How does a small protein grip a surface that mixes acidic side chains, exposed aromatic rings and loop backbone? Any polar group it buries gives up water and needs a new partner. The target here is a Rhodopseudomonas palustris protein annotated as containing a predicted pPIWI-associating nuclease group 2 domain, and the binder is a helical, 65-residue minibinder.

Target: MTVTGAHQVPKLKPVEDRKLLRAIIDAVSEYDLASSPEWDQLDQLSTHTEFESIDANPDGIFEGPDNSFEAVGDVYVTLNYGDRRDSTAVSDAFPVQVAGTFDRQTGKVVVESVTIDTSSFYN

Starting binder: MSKEELAEIRNALKHLIPYFKQAKKRLEEEEEKGEEIEEEIEELQIMIDILDNIVQIVLELEAAQ

Folding the sequences together gives this model.
Amino acid sequence: MTVTGAHQVPKLKPVEDRKLLRAIIDAVSEYDLASSPEWDQLDQLSTHTEFESIDANPDGIFEGPDNSFEAVGDVYVTLNYGDRRDSTAVSDAFPVQVAGTFDRQTGKVVVESVTIDTSSFYN
Amino acid sequence: MSKEELAEIRNALKHLIPYFKQAKKRLEEEEEKGEEIEEEIEELQIMIDILDNIVQIVLELEAAQ
């Protein structure tokens, strides 16, 4: 038995509301990645990985159904090798995709997931 | 040794660090650890420390080129 659905889910569209855009950018930059489950993926890349920042690309922020948003951006880290008193540091950055929700009445933005692409480290 | 050869060595060695750290973490997450599991964790940490030092040395040699 084959069931054919003709309806498409509405596509993501760029966030055009400047207040919402700023709120999403701020929420991404304030996300405590170092305390999240995804941090292990970065922490494993050196003996002591330091979180520097996570930033959303203003041109890569989209909203979808049910007050959802998706954002692309980058995470910046310092990879340290050697003893802590005499380590050698290497700066690196990796693409991220961020997803979450927002509340238009309160302006609250909640980051619900961050996906990190570390493939460049293994190149 | 050329800068390019050093970079190839550094890349090969730095790939091993996450591999051993993942293995160590999987063992650390075991609910009950006997002496054998604790010994394996210690051996993995020794390997991580060795790789860490070698990667640092190669990075410094690259910078000296």

Every structure and outcome below is a model's prediction, and none comes from experiment. Each design is compared with the parent sequence, meaning the best one so far.

## Design 1

Problem: Is the binder carrying Lys14Leu and Leu59Tyr predicted to bind more tightly or more loosely?

Solution: Neither, so the parent sequence stays. Leu14 keeps lysine's contact with target Phe121 and adds target Tyr81, while Tyr59 covers the same patch as leucine. The binder's Gln56 and Glu60 lose their hydrogen bonds to target Thr88, perhaps offsetting any gain.

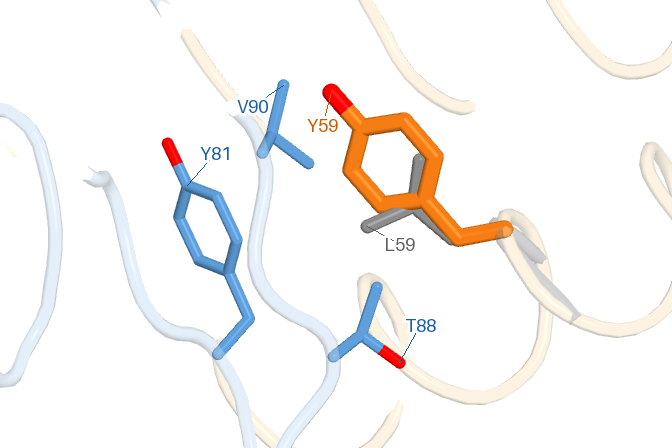
Leu59Tyr beside target Tyr81, Thr88 and Val90, with the old side chain gray, the new one orange and target residues blue. The close-ups each come from a single predicted structure, whose polar contacts are dashed; the description keeps to bonds found in a majority of the models.

## Design 2

Problem: Val55Ile with Gln56Met: keep, cut or indifferent?

Solution: Cut; predicted binding worsens. Ile55 meets target Tyr81 as valine does, but Met56 cannot reproduce glutamine's hydrogen bonds to target Thr88 and the Asp86 backbone. Binder Ile17 also leaves Tyr81. The missing amide is a plausible cause, though the edits are not separated.

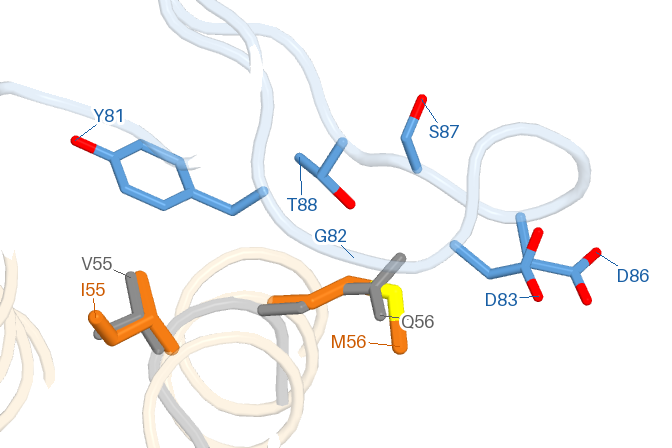
Gln56Met and Val55Ile near target Tyr81, Gly82, Asp86 and Thr88.

## Design 3

Problem: Is predicted binding preserved, improved or reduced after Gln22Tyr?

Solution: Reduced, and the edit is dropped. In the first helix, Gln22 lies against target Gln44 and hydrogen-bonds to it. The stiffer tyrosine finds no lasting partner, which probably explains the loss.

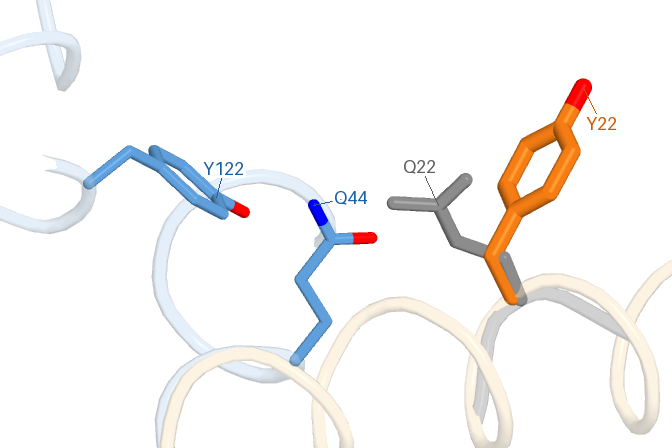
Gln22Tyr with target Gln44 and Tyr122.

## Design 4

Problem: How would you characterise the computed outcome of Asn11Glu with Glu60Leu?

Solution: Essentially unchanged binding, so neither is kept. Asn11 only grazes target Asn123, and Glu11 has no stable contact. Leu60 gives up glutamate's hydrogen bond to target Thr88, suggesting that this bond contributes little.

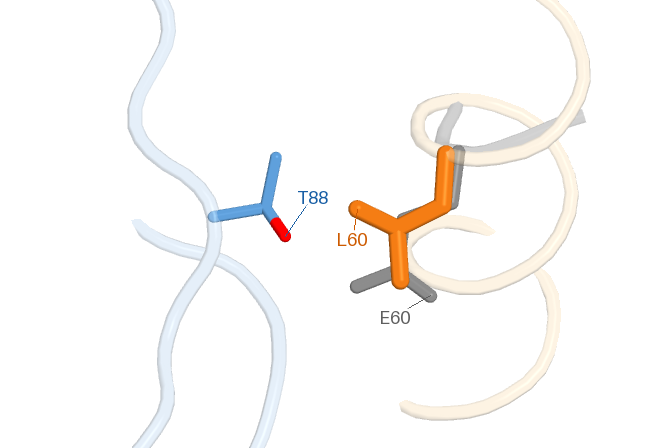
Glu60Leu beside target Thr88.

## Design 5

Problem: Do His15Gln and Gln22Arg make a stronger or a weaker candidate?

Solution: Stronger, the model suggests, and both enter the parent sequence. Gln15 rests on target Tyr122 as histidine does and adds a hydrogen bond to its backbone. Arg22 stays against target Gln44 but moves its hydrogen bond to Tyr122. Either edit could account for the gain.

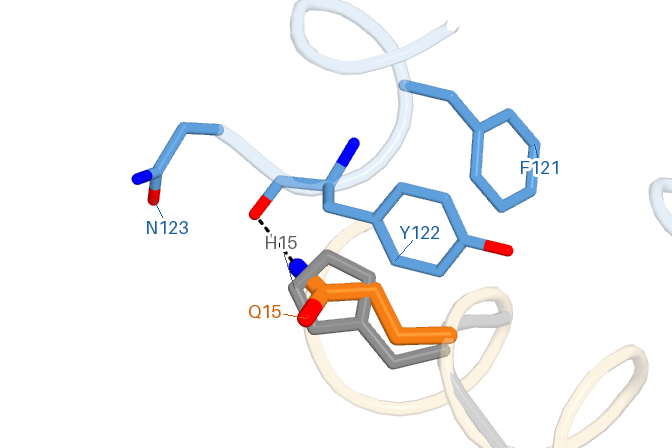
His15Gln near target Phe121, Tyr122 and Asn123.

## Design 6

Problem: Is Arg22Asp with Lys25Glu an upgrade?

Solution: No, a large predicted downgrade, and both are discarded. Short Asp22 loses target Tyr122 and hardly reaches target Gln44. Lys25 forms a salt bridge with target Asp40, whereas Glu25 confronts it with another negative charge. Repulsion and lost reach probably compound each other.

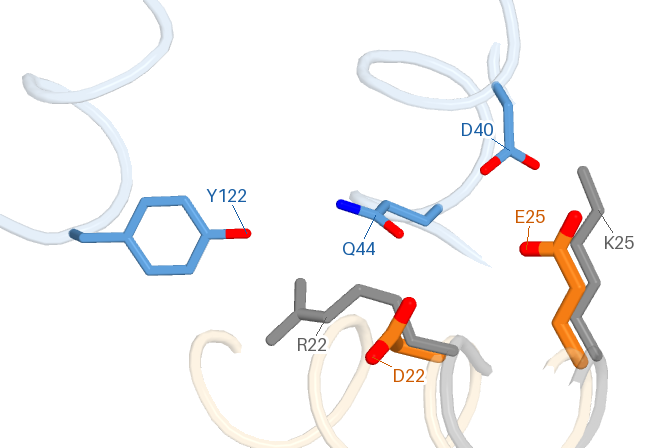
Arg22Asp and Lys25Glu with target Asp40, Gln44 and Tyr122.

## Design 7

Problem: With Ile17Glu and Arg22Ser, is modelled binding tighter or looser?

Solution: Much looser, so the parent sequence stands. Ile17 nestles against target Ser46 and Tyr81; Glu17 leaves the ring for target Leu45 and a hydrogen bond to the Thr47 backbone. Ser22 loses target Tyr122 and only brushes Gln44. Binder Asp52 also loses target Tyr81 and Gly82, so the damage appears to reach the second helix.

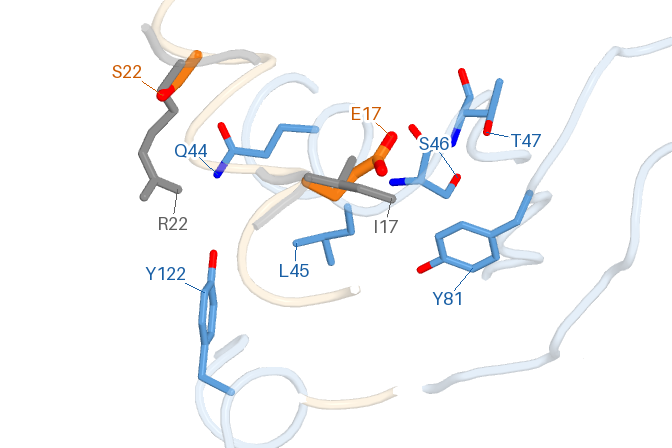
Ile17Glu and Arg22Ser near target Gln44, Ser46, Thr47 and Tyr81.

## Design 8

Problem: What is your call on Lys25Tyr with Gln56Thr?

Solution: Cut; predicted binding worsens sharply. The model cannot place this binder reliably, so its contacts are unknown. Tyrosine lacks the charge that pairs with target Asp40, and threonine may be too short for glutamine's hydrogen bonds around target Asp86 and Thr88.

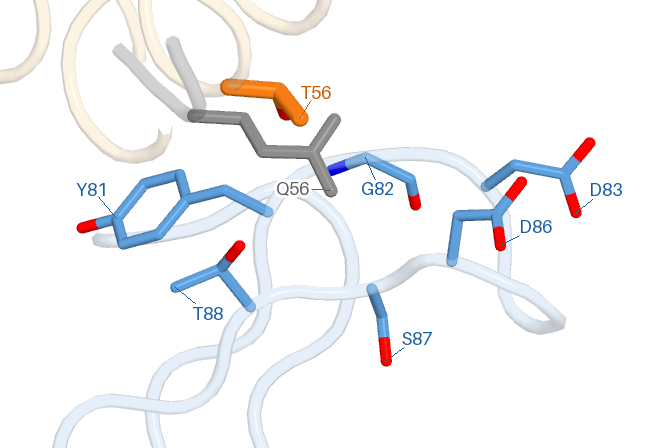
Gln56Thr with target Tyr81, Gly82, Asp86 and Thr88.

## Design 9

Problem: Does Asn53Leu preserve, improve or reduce predicted binding?

Solution: It preserves it and is not carried forward. Asn53 just skims target Gly82, and leucine makes no consistent contact. This second-helix position seems peripheral.

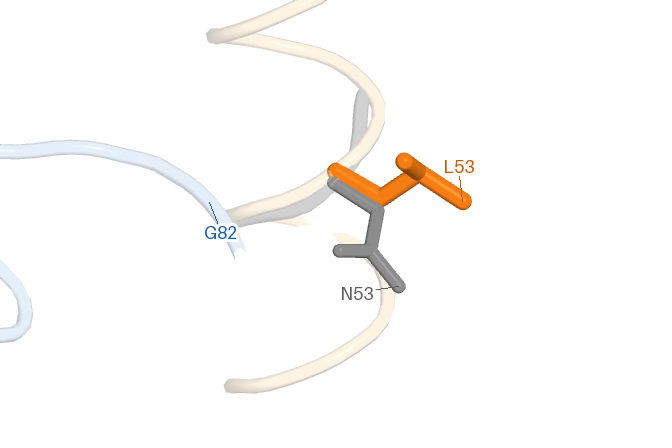
Asn53Leu near target Gly82.

## Design 10

Problem: What binding outcome do you expect from Asn53Gly with Glu60Lys?

Solution: Improved binding in the model, and both join the parent sequence. Gly53 stays clear of the target. Lys60 exchanges glutamate's hydrogen bond to target Thr88 for a salt bridge with target Asp86. Matching that acidic loop is a reasonable explanation, although glycine may contribute.

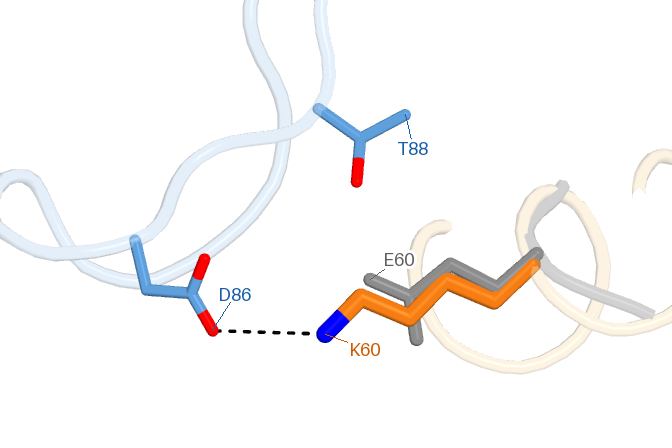
Glu60Lys with target Asp86 and Thr88.

## Design 11

Problem: Would Val55Met give a stronger or a weaker candidate?

Solution: Stronger by prediction, so it is kept. Both side chains touch target Tyr81, but long, unbranched methionine may fit the ring better and generally suits a helix. Meanwhile binder Lys14 gains a hydrogen bond to the target Phe121 backbone, and binder Gln15, Ile17 and Pro18 each shed some packing. These mixed changes leave the cause uncertain.

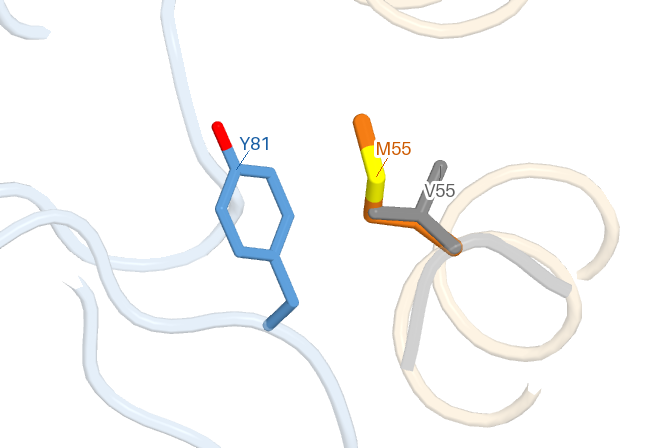
Val55Met against target Tyr81.

## Design 12

Problem: Does Glu32Pro count as an upgrade?

Solution: No, more of a predicted sidegrade, and it is set aside. The position lies in a binder loop, where neither residue engages the target. The loop apparently tolerates proline's rigidity.

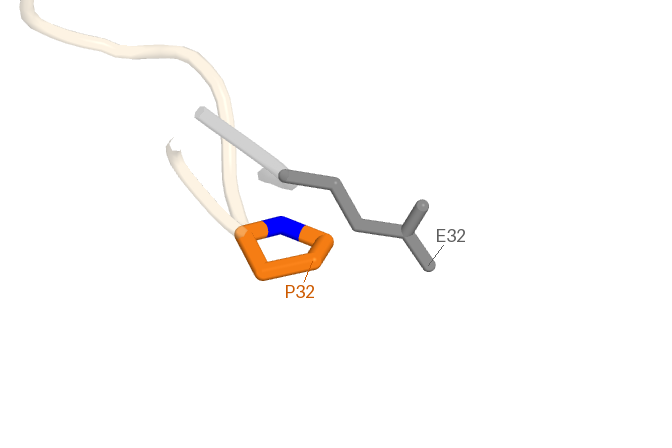
Glu32Pro, with no target residue close enough to be drawn.

## Design 13

Problem: Should Arg22Glu with Lys60His make a tighter or a looser binder?

Solution: Looser, as computed, so both are dropped. Glu22 retains only a trace of arginine's contact with target Gln44. His60 hydrogen-bonds to target Thr88 but forfeits the salt bridge with Asp86. Both edits remove positive charge facing an acidic surface, and their shares cannot be separated.

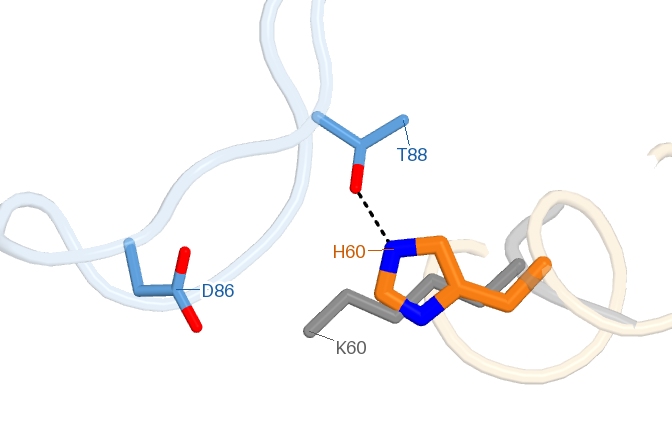
Lys60His with target Asp86 and Thr88.

## Design 14

Problem: Would you keep Gln56Glu, cut it or be indifferent?

Solution: Cut; modelled binding worsens. Gln56 hydrogen-bonds to target Thr88 and to the backbone of target Tyr81 and Asp86. Glu56 retains only its contact with target Gly82, and binder Leu59 slips off target Val90. Glutamate is nearly the same shape, so the likely faults are its charge and its inability to donate hydrogen bonds.

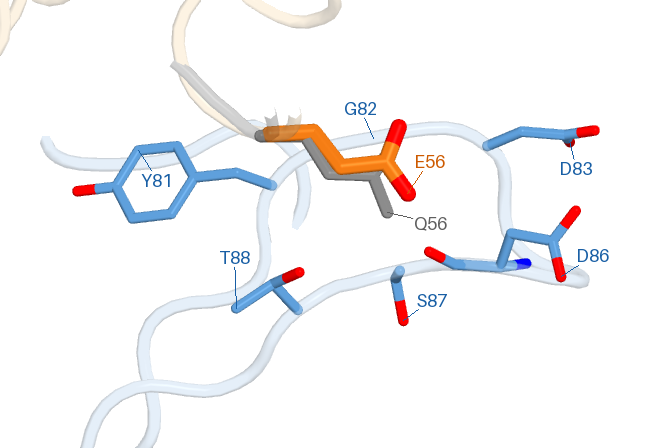
Gln56Glu among target Tyr81, Gly82, Asp86 and Thr88.

## Design 15

Problem: Following Lys14Tyr and Asp52Asn, is predicted binding preserved, improved or reduced?

Solution: Greatly reduced, and neither is kept. Tyr14 still touches target Phe121 but lacks lysine's hydrogen bond to its backbone. Asn52 bonds to target Thr47, yet loses aspartate's hold on Tyr81 and the Gly82 backbone. Binder Gln56 also loses its bond to the Tyr81 backbone. Either edit may be responsible.

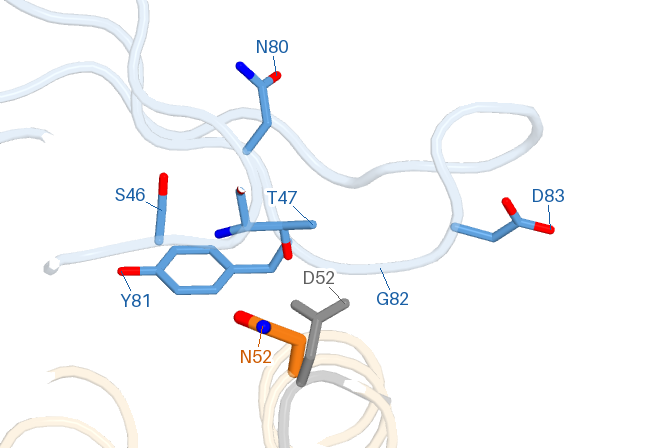
Asp52Asn near target Thr47, Tyr81 and Gly82.

## Design 16

Problem: How would you describe the effect of Asp52Gly?

Solution: Improved predicted binding, and it enters the parent sequence. Glycine gives up target Thr47 and Tyr81 but bonds to target Gly82, backbone to backbone. Binder Ile17 regains target Ser46, and binder Lys21 adds a salt bridge with target Asp43 and a hydrogen bond to the Thr47 backbone. Removing the side chain may let the binder settle more favorably, despite lost contacts at its Gln15, Gln56 and Leu59.

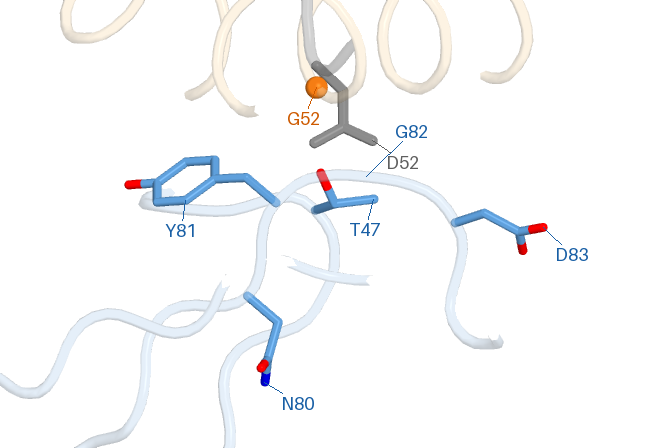
Asp52Gly near target Thr47, Tyr81 and Gly82.

## Design 17

Problem: Is the Lys21Glu variant a stronger or a weaker candidate?

Solution: Weaker, the prediction suggests, so lysine stays. Its ammonium group pairs with target Asp43 and hydrogen-bonds to the backbone of Asp43, Ser46 and Thr47. Glutamate can do neither and merely leans on target Gln44. Binder Leu59 regains target Val90, apparently too little to compensate.

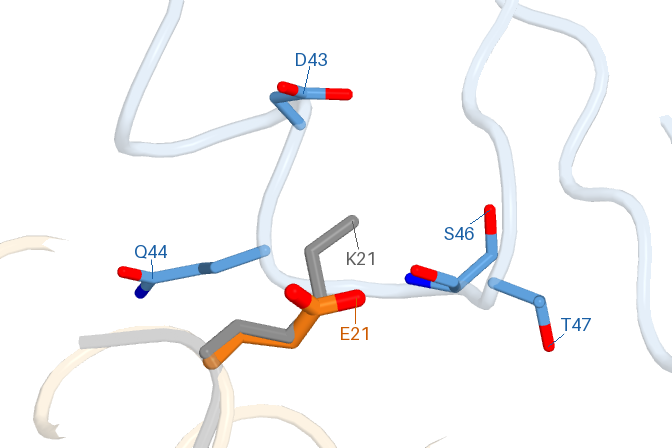
Lys21Glu with target Asp43, Gln44, Ser46 and Thr47.

## What this target wants

Design 16 is the best overall, carrying His15Gln, Gln22Arg, Asp52Gly, Asn53Gly, Val55Met and Glu60Lys. It is predicted to bind far better than the starting binder, with a confidently modelled interface.

Final binder: MSKEELAEIRNALKQLIPYFKRAKKRLEEEEEKGEEIEEEIEELQIMIDILGGIMQIVLKLEAAQ

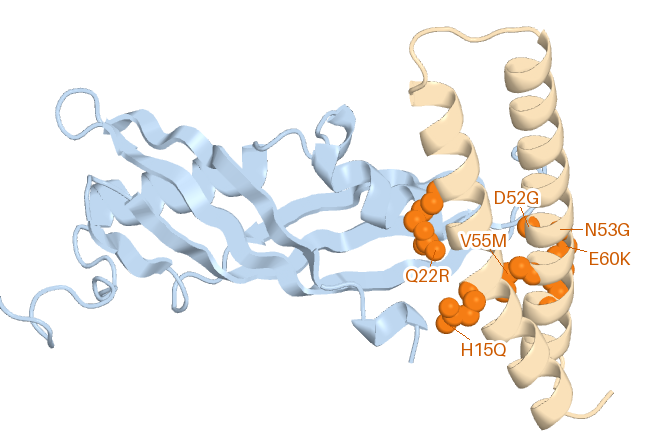
The final complex, with the target pale blue, the binder pale orange and side chains that differ from the start as orange spheres.

On the binder's first helix, the predictions favor long, positive side chains: Lys21 for target Asp43 and the nearby backbone, Lys25 for target Asp40, and Arg22 against target Gln44. Lys14 holds target Phe121, while Pro18 fits against target Gln44, Leu45 and Tyr122.

Around target Tyr81, they favor nonpolar side chains at binder positions 17, 55 and 59, with methionine preferred to valine at 55. The neighbouring target loop suits glycine at binder position 52 and a neutral, hydrogen-donating glutamine at 56. Gln15 and Lys60 arrive in favorable pairs of edits, but neither holds a steady contact in the final model, so their roles are less certain.

The predictions argue against acidic side chains at binder positions 21 and 56 and, from paired edits only, at 17, 22 and 25. They also disfavor replacements at 22 that lose touch with target Gln44. Binder Glu29 still sits near the like-charged target Asp40, a possible weakness that remains untested.